Reading a minibinder interface with a YCII-related domain protein

An arginine stands on a helix of the target, a YCII-related domain-containing protein from Pseudomonadota, offering a binder both a positive charge and a long hydrocarbon stem. The rest of the site runs across helices, a short stretch of strand and loops containing methionine, proline and glycine.

The target sequence is: MKFYLCKYIPPRADFLASMTGDEREWMRQHGAFLDELLDRGLIVAHGPVMDPGGGYGLSLYRIADDQDIQAITSQDPIVRNGAGHYEHHPMLHLSVHG

The starting design, a helical minibinder of 91 residues, is: SKLMRRLVKAFQEVAEELHEKKKGDEDLYIYMNYLIGLYQLVAKGDWETVEKLLKNMLEEDKKALKPFFDKLFKKLEKAFKADAAEQGEEQ

A model of the two together, with the target as the first chain:
């Protein structure tokens, strides 16, 4: 198993104040994408982070050694439509309750 | 700062209620991101952009979020009043 802290970074500072109808739909699909990964057990947690320097989406991955984190996150509809990008941070370990 | 801690608390309380009452809603992630956007703008004092965000939301989102935003802005008003009172007492 390998572990990643991934951050979804919105495409611009005022994204949430200036979303078009298409961007709002991509945000909905982004949420559904993360919920699906959670249901499949590829991520163990996700949520939006309040950061005064800029909000971002956090997701914590636990994936098989033969899986590619960039291949997974590139499937995110909001990224596929050009509205933001991911940072991928390898983690030495991920301890979870349970 | 004391003000920033009051602001964070207000947003966290509303987000917790939103999550509880809207659990399973397909738009929940969008609603949480509106709260993130509002927090950034309020922290910067950018009230003009706060008004634009609220005005430009879909009518469905406005309806769904109205009770949560009403509570939020009431908590924010209380936070700013408490901060102002403490600044006056420190003189």
């Amino acid at each position: 198993m390998k572990f990643y802290l991934c951050k979804y970074i919105p495409p611009r500072a005022d994204f949430l104040a200036s979303m078009t109808g298409d961007e709002r739909e991509w945000m909905r699909q982004h949420g559904a994408f993360l919920d699906e990964l959670l249901d499949r057990g590829l991520i163990v947690a996700h949520g939006p982070v309040m950061d005064p320097g800029g909000g971002y989406g956090l997701s914590l991955y636990r994936i098989a050694d033969d899986q590619d984190i960039q291949a997974i996150t590139s499937q995110d509809p909001i990224v596929r439509n050009g509205a933001g990008h991911y940072e991928h941070h390898p983690m030495l370990h991920l301890s979870v309750h349970g | 700062s004391k003000l920033m801690r009051r602001l964070v608390k207000a947003f966290q309380e509303v987000a917790e209620e939103l999550h509880e009452k809207k659990k399973g809603d397909e738009d929940l992630y969008i609603y949480m991101n509106y709260l993130i956007g509002l927090y950034q703008l309020v922290a910067k004092g950018d009230w003009e952009t706060v008004e634009k965000l609220l005005k430009n939301m879909l009518e469905e989102d406005k309806k769904a979020l109205k009770p949560f935003f009403d509570k939020l802005f009431k908590k924010l008003e209380k936070a700013f009043k408490a901060d102002a009172a403490e600044q006056g007492e420190e003189q």

Every structure and binding change described here is a computational prediction, not an experimental observation.

The binder's second helix makes most of the starting interface. Its Y29 and I30 lie against the target helix bearing R24, M27 and R28, while its I36, Y39 and Q40 reach the target's strand and loop from P48 to G55. Binder D27 and D61 form salt bridges with that arginine, target R24. Each design below edits the binder and is compared with its parent, the best design so far.

Is Q40N predicted to strengthen or weaken binding? Result: neither; predicted binding stays about the same, and the parent stays. In helix 2, binder Q40 rests against target G54 and hydrogen bonds to the backbone of G55. The shorter asparagine bonds to the backbone of target D51 instead, while binder F11 and Y39 lose touch with target M50 and P52, respectively. The loop seems to offer an amide alternative partners.

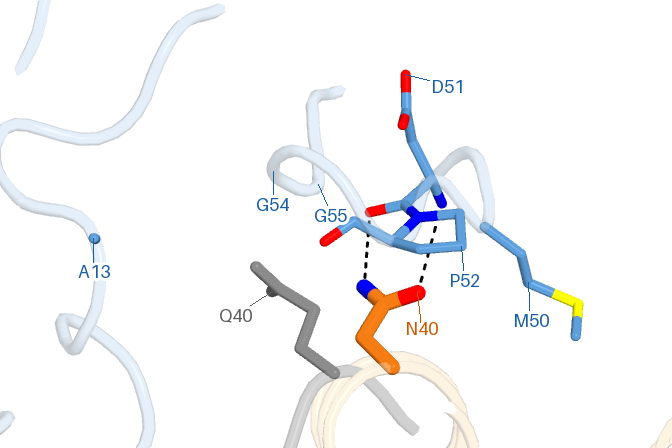
Q40N near target D51, G54 and G55, with the old side chain gray, the new one orange and target residues blue. These views use one predicted model apiece and draw its polar contacts as dashes; some don't hold up in repeat predictions, and the text doesn't count them.

Would dropping I30V from the panel mean missing a better binder? Result: yes; it is predicted to bind far better and becomes the parent. Isoleucine and valine at this helix 2 position both meet target R24, M27 and R28, so the contacts alone do not explain the gain. Valine is one carbon smaller and may let the helices settle together more comfortably.

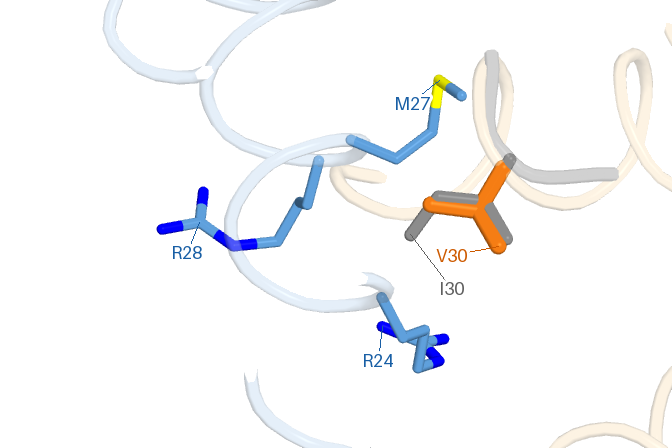
I30V beside target R24, M27 and R28.

What is the predicted effect of K63E? Result: neutral, so it is not carried forward. Neither lysine nor glutamate at this helix 4 position keeps a contact with the target, which probably explains why the charge can be reversed. Binder N56 loses its contact with target S18 at no evident cost.

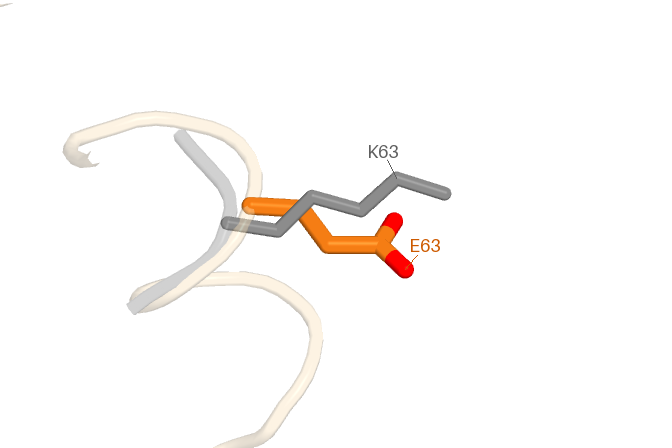
K63E, with no target residue close enough to be drawn.

Do Y39W and L58I together strengthen or weaken predicted binding? Result: neither, and the parent is unchanged. Tryptophan in helix 2 covers target M50 and P52 as tyrosine does, and isoleucine in the binder's loop takes over leucine's contact with target R24. Binder E26 gains a salt bridge with target R28, yet the design as a whole gains nothing.

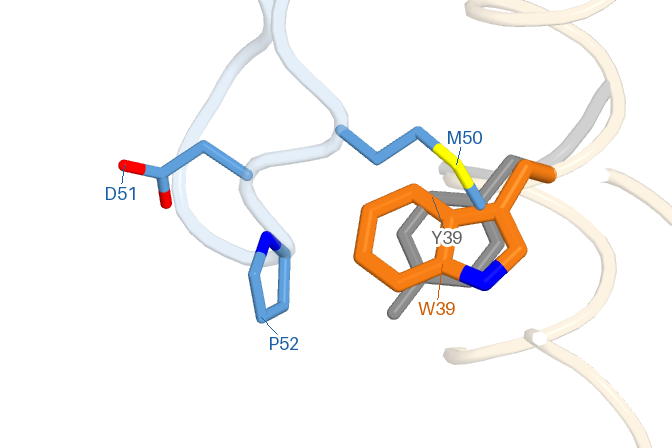
Y39W beside target M50, D51 and P52.

Would skipping Y29R with Y34F mean missing a better binder? Result: no; predicted binding falls sharply, and the pair is set aside. Binder Y29 nestles among target M27, H30, G31, L34, H46 and P48. Arginine hydrogen bonds to the histidines but gives up L34 and P48. Binder F34, also in helix 2, still meets target M19 without the hydroxyl. Elsewhere, contacts with target L16, S18 and G54 go, and one with A17 appears. Losing the ring at binder position 29 is a plausible cause, though neither edit is tested alone.

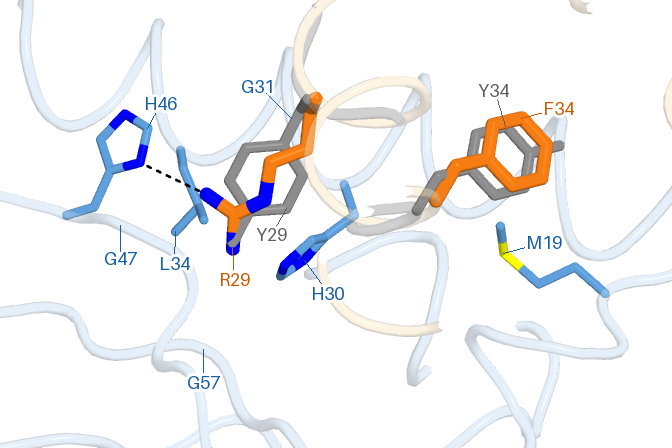
Y29R and Y34F with target M19, H30, G31, L34 and H46.

How do I36V and L53M affect predicted binding? Result: positively, and both enter the parent. In helix 2, valine keeps isoleucine's contacts with target L16, P48 and M50 and adds V49. In helix 3, methionine keeps target A17 but loses L16, and binder N56 lets go of target S18 and M19. The smaller valine may sit closer to the strand, but the credit belongs to the pair.

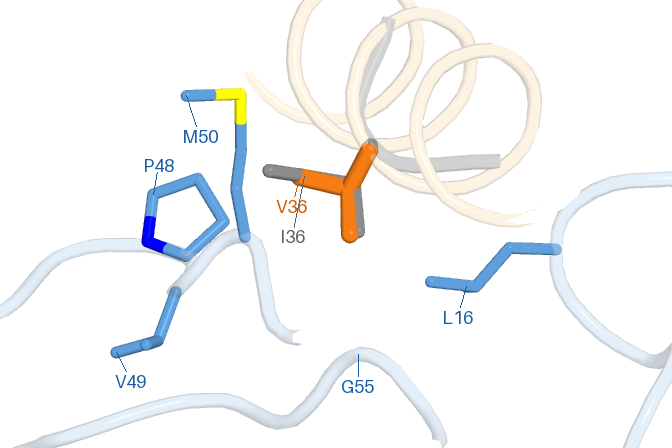
I36V among target L16, P48, V49 and M50.

Are Q40R and D61Q predicted to strengthen or weaken binding? Result: to weaken it greatly, so the parent stays. Binder Q40 now hydrogen bonds to the backbone of target A13, whereas arginine only leans against that residue. In helix 4, neutral Q61 cannot replace the salt bridge to target R24, and binder D27 and V30 lose their hold on R24 too. Releasing the arginine may account for much of the decline, although Q40R could contribute.

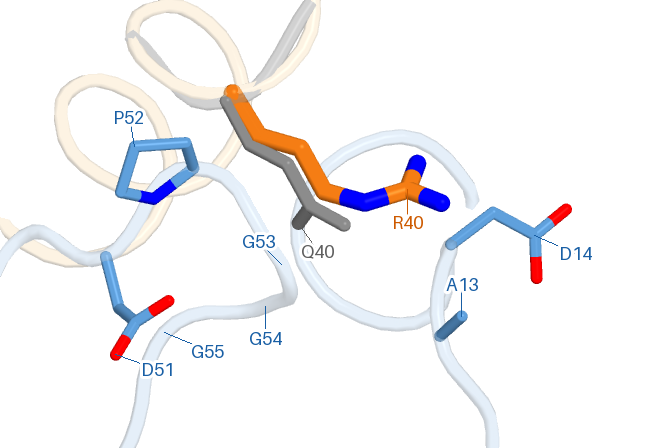
Q40R near target A13, D14 and the loop from D51 to G55.

If we leave out M32R with L41A, do we miss a better binder? Result: no; modelled binding is about the same, and neither edit is kept. Methionine and arginine at binder position 32 both merely graze target P48, while shortening binder L41 removes its contact with target A17. These helix 2 positions appear to be peripheral.

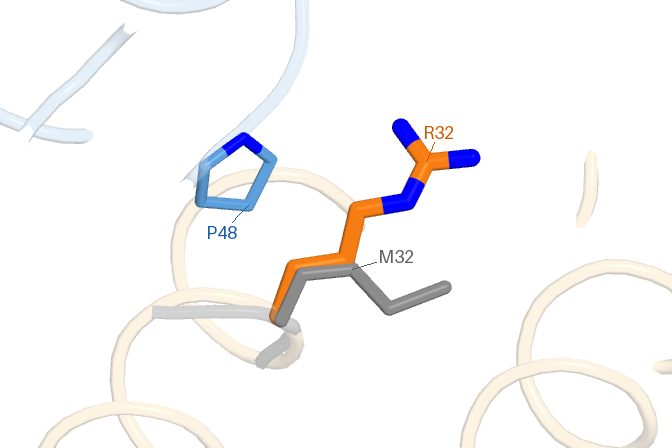
M32R beside target P48.

What is the predicted effect of D61P? Result: negative, so the parent keeps D61. Proline touches target R24 but has no charge to pair with it. Binder D27 also loses its salt bridge to R24, and binder L58 its contact. This single edit suggests that the aspartate helps organize the group around the arginine, though proline may also disturb the backbone of helix 4.

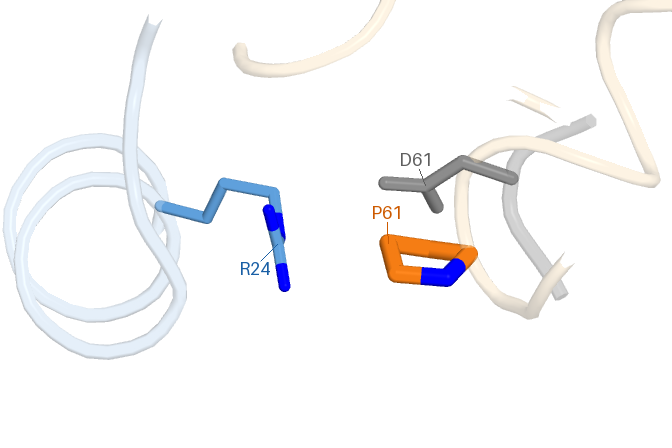
D61P beside target R24.

Should we expect M4E and T49K to strengthen or weaken binding? Result: they are predicted to strengthen it, and both are carried forward. Neither position, in binder helices 1 and 3, holds a lasting contact with the target before or after. Binder Q40 gains a contact with target P52, but the contacts give no direct explanation for the improvement.

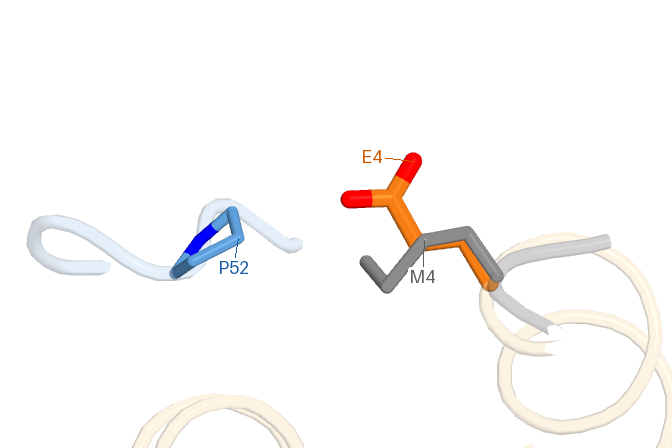
M4E with target P52.

Would passing over L41I with D61H cost us a better binder? Result: no; predicted binding declines, and the parent stands. Isoleucine at binder position 41 only brushes target A17, where leucine sits against it. Histidine at 61 hardly reaches target R24, which loses its salt bridges to binder D61 and D27 and its contact with binder V30. Since a design with L41A is tolerated, D61H is the likelier cause.

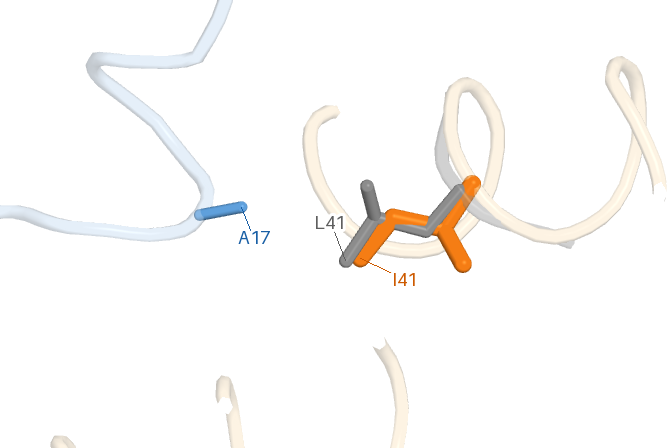
L41I beside target A17.

How would you sum up the predicted effect of Y34F with D61M? Result: strongly negative, and neither is kept. This time binder F34 leaves target M19 and only skims L16. Methionine at binder position 61 makes no lasting contact, and binder D27 again loses its salt bridge to target R24. Binder Q40 loses target G54, while binder Q12 gains target M50. Lost charge pairing probably hurts, but the missing tyrosine hydroxyl may matter too.

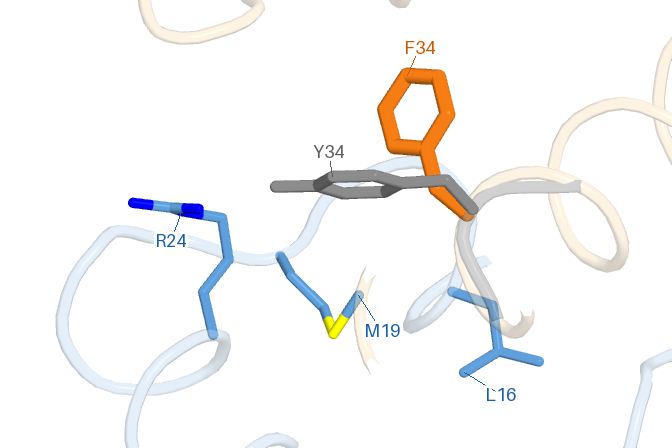
Y34F near target L16, M19 and R24.

Do K44N and L58S strengthen or weaken modelled binding? Result: neither, so the parent remains. In helix 2, asparagine turns a glancing contact with target P52 into a hydrogen bond to its backbone. Serine in the binder's loop gives up leucine's contact with target R24. The effects may cancel, or each may be small.

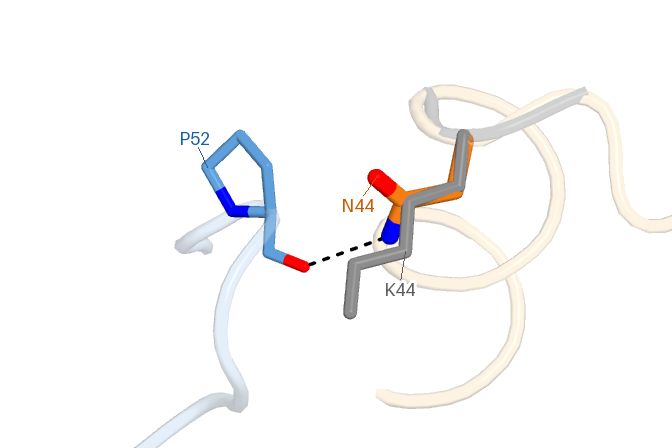
K44N beside target P52.

Would omitting Q40S mean missing a better binder? Result: no; it is predicted to bind about as well, and Q40 stays. Serine remains against target P52 and G54 but loses the hydrogen bond to the backbone of A13, and binder Y39 slips off target P52. That hydrogen bond therefore looks dispensable.

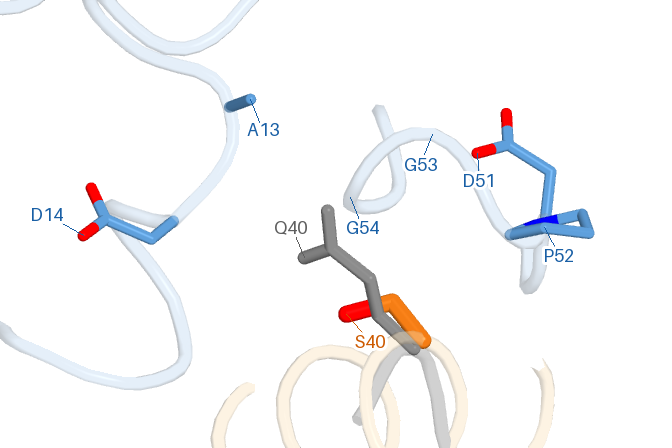
Q40S near target A13, P52 and G54.

What is the computed effect of E26H? Result: neutral, and the parent is unchanged. In this parent, the glutamate in the loop before helix 2 makes only marginal contact with target R28, and histidine does likewise. Unlike binder D61, this acid appears to contribute little.

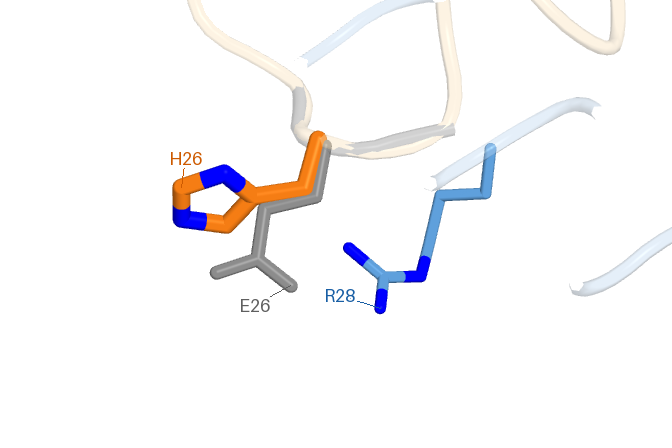
E26H beside target R28.

Is V36L with D61E predicted to strengthen or weaken binding? Result: to weaken it, so both are left behind. Leucine keeps target L16, P48 and M50 but trades V49 for G55, while glutamate preserves the salt bridge to target R24. Binder Y29, Y39 and Q40 lose contacts with target P48, D51 and A13, respectively. The larger leucine may displace helix 2, or the longer acid may fit less well; this design cannot separate them.

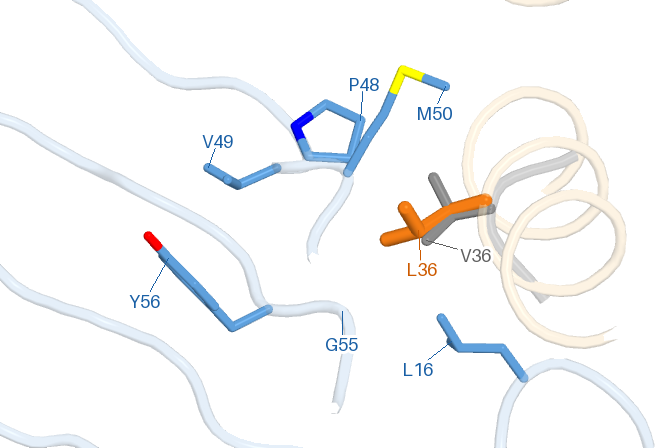
V36L among target L16, P48, V49, M50 and G55.

If G37F leaves the panel, do we lose a better binder? Result: no; predicted binding is far weaker, and glycine stays. Binder G37, in helix 2, lies just within reach of target L16 and A17. Phenylalanine presses against both and against D14. Although some other contacts form, binder Y29, V36 and Y39 lose target P48, L16 and D51, respectively. The ring probably acts as a wedge where glycine allows a close approach.

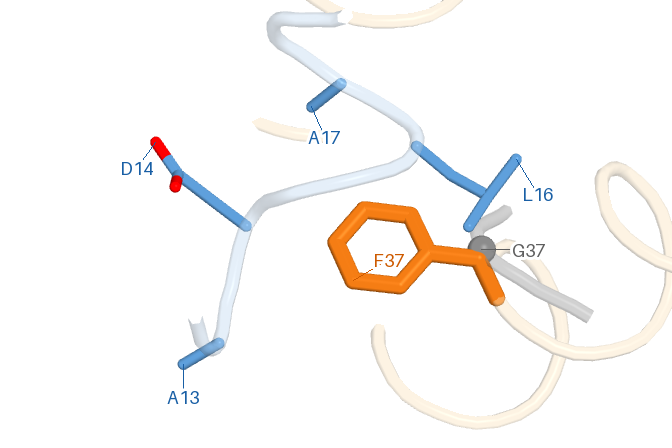
G37F beside target D14, L16 and A17.

What is the predicted effect of N33M? Result: neutral, so it is not adopted. Methionine in helix 2 keeps asparagine's contacts with target L16 and M27 and adds P48. Nearby contacts reshuffle, with binder M32 gaining target P48 as binder Y29 loses it. A nonpolar side chain suits these neighbours, but it seems to redistribute the packing without improving it.

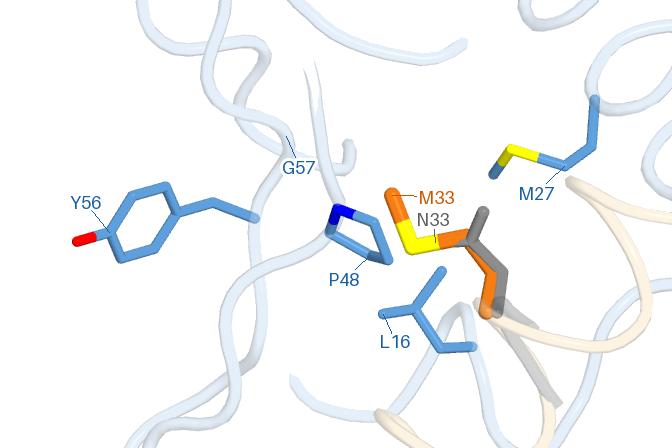
N33M among target L16, M27 and P48.

The best design carries M4E, I30V, I36V, T49K and L53M. It has a confidently modelled interface and is predicted to bind far better than the start.

Its sequence is: SKLERRLVKAFQEVAEELHEKKKGDEDLYVYMNYLVGLYQLVAKGDWEKVEKMLKNMLEEDKKALKPFFDKLFKKLEKAFKADAAEQGEEQ

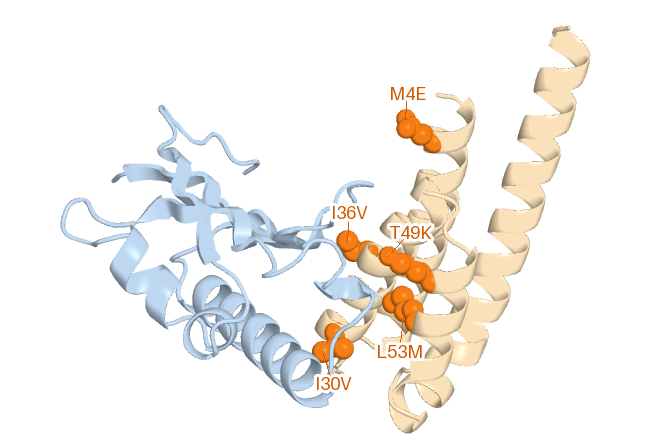
The final complex, with the target pale blue, the binder pale orange and side chains that differ from the start as orange spheres.

What, then, does this target want? The predictions favor a closely seated helix with compact side chains facing the site. Valine at binder position 30, against target R24, M27 and R28, is the clearest gain. Valine at 36, against target L16 and P48 to M50, is also favored, although it arrives together with M53. Binder position 37 does much better as glycine than as phenylalanine. Away from the interface, binder E4 and K49 help as a pair for reasons that remain unclear.

The predictions also favor aspartate at binder position 61, working with binder D27 to hold target R24. Every design that replaces D61 fares worse, though only proline is tested alone. Tyrosine is the safer choice at binder position 29, in the pocket by target H30 and H46, and at 34, beside target M19, on the evidence of paired edits. Along the target's P52 loop there is more freedom: binder position 39 accepts tyrosine or tryptophan, and 40 accepts glutamine, asparagine or serine. The changes to avoid, by these predictions, are adding bulk at binder positions 30, 36 and 37, exchanging the ring at 29 for a charge, and removing the aspartate at 61.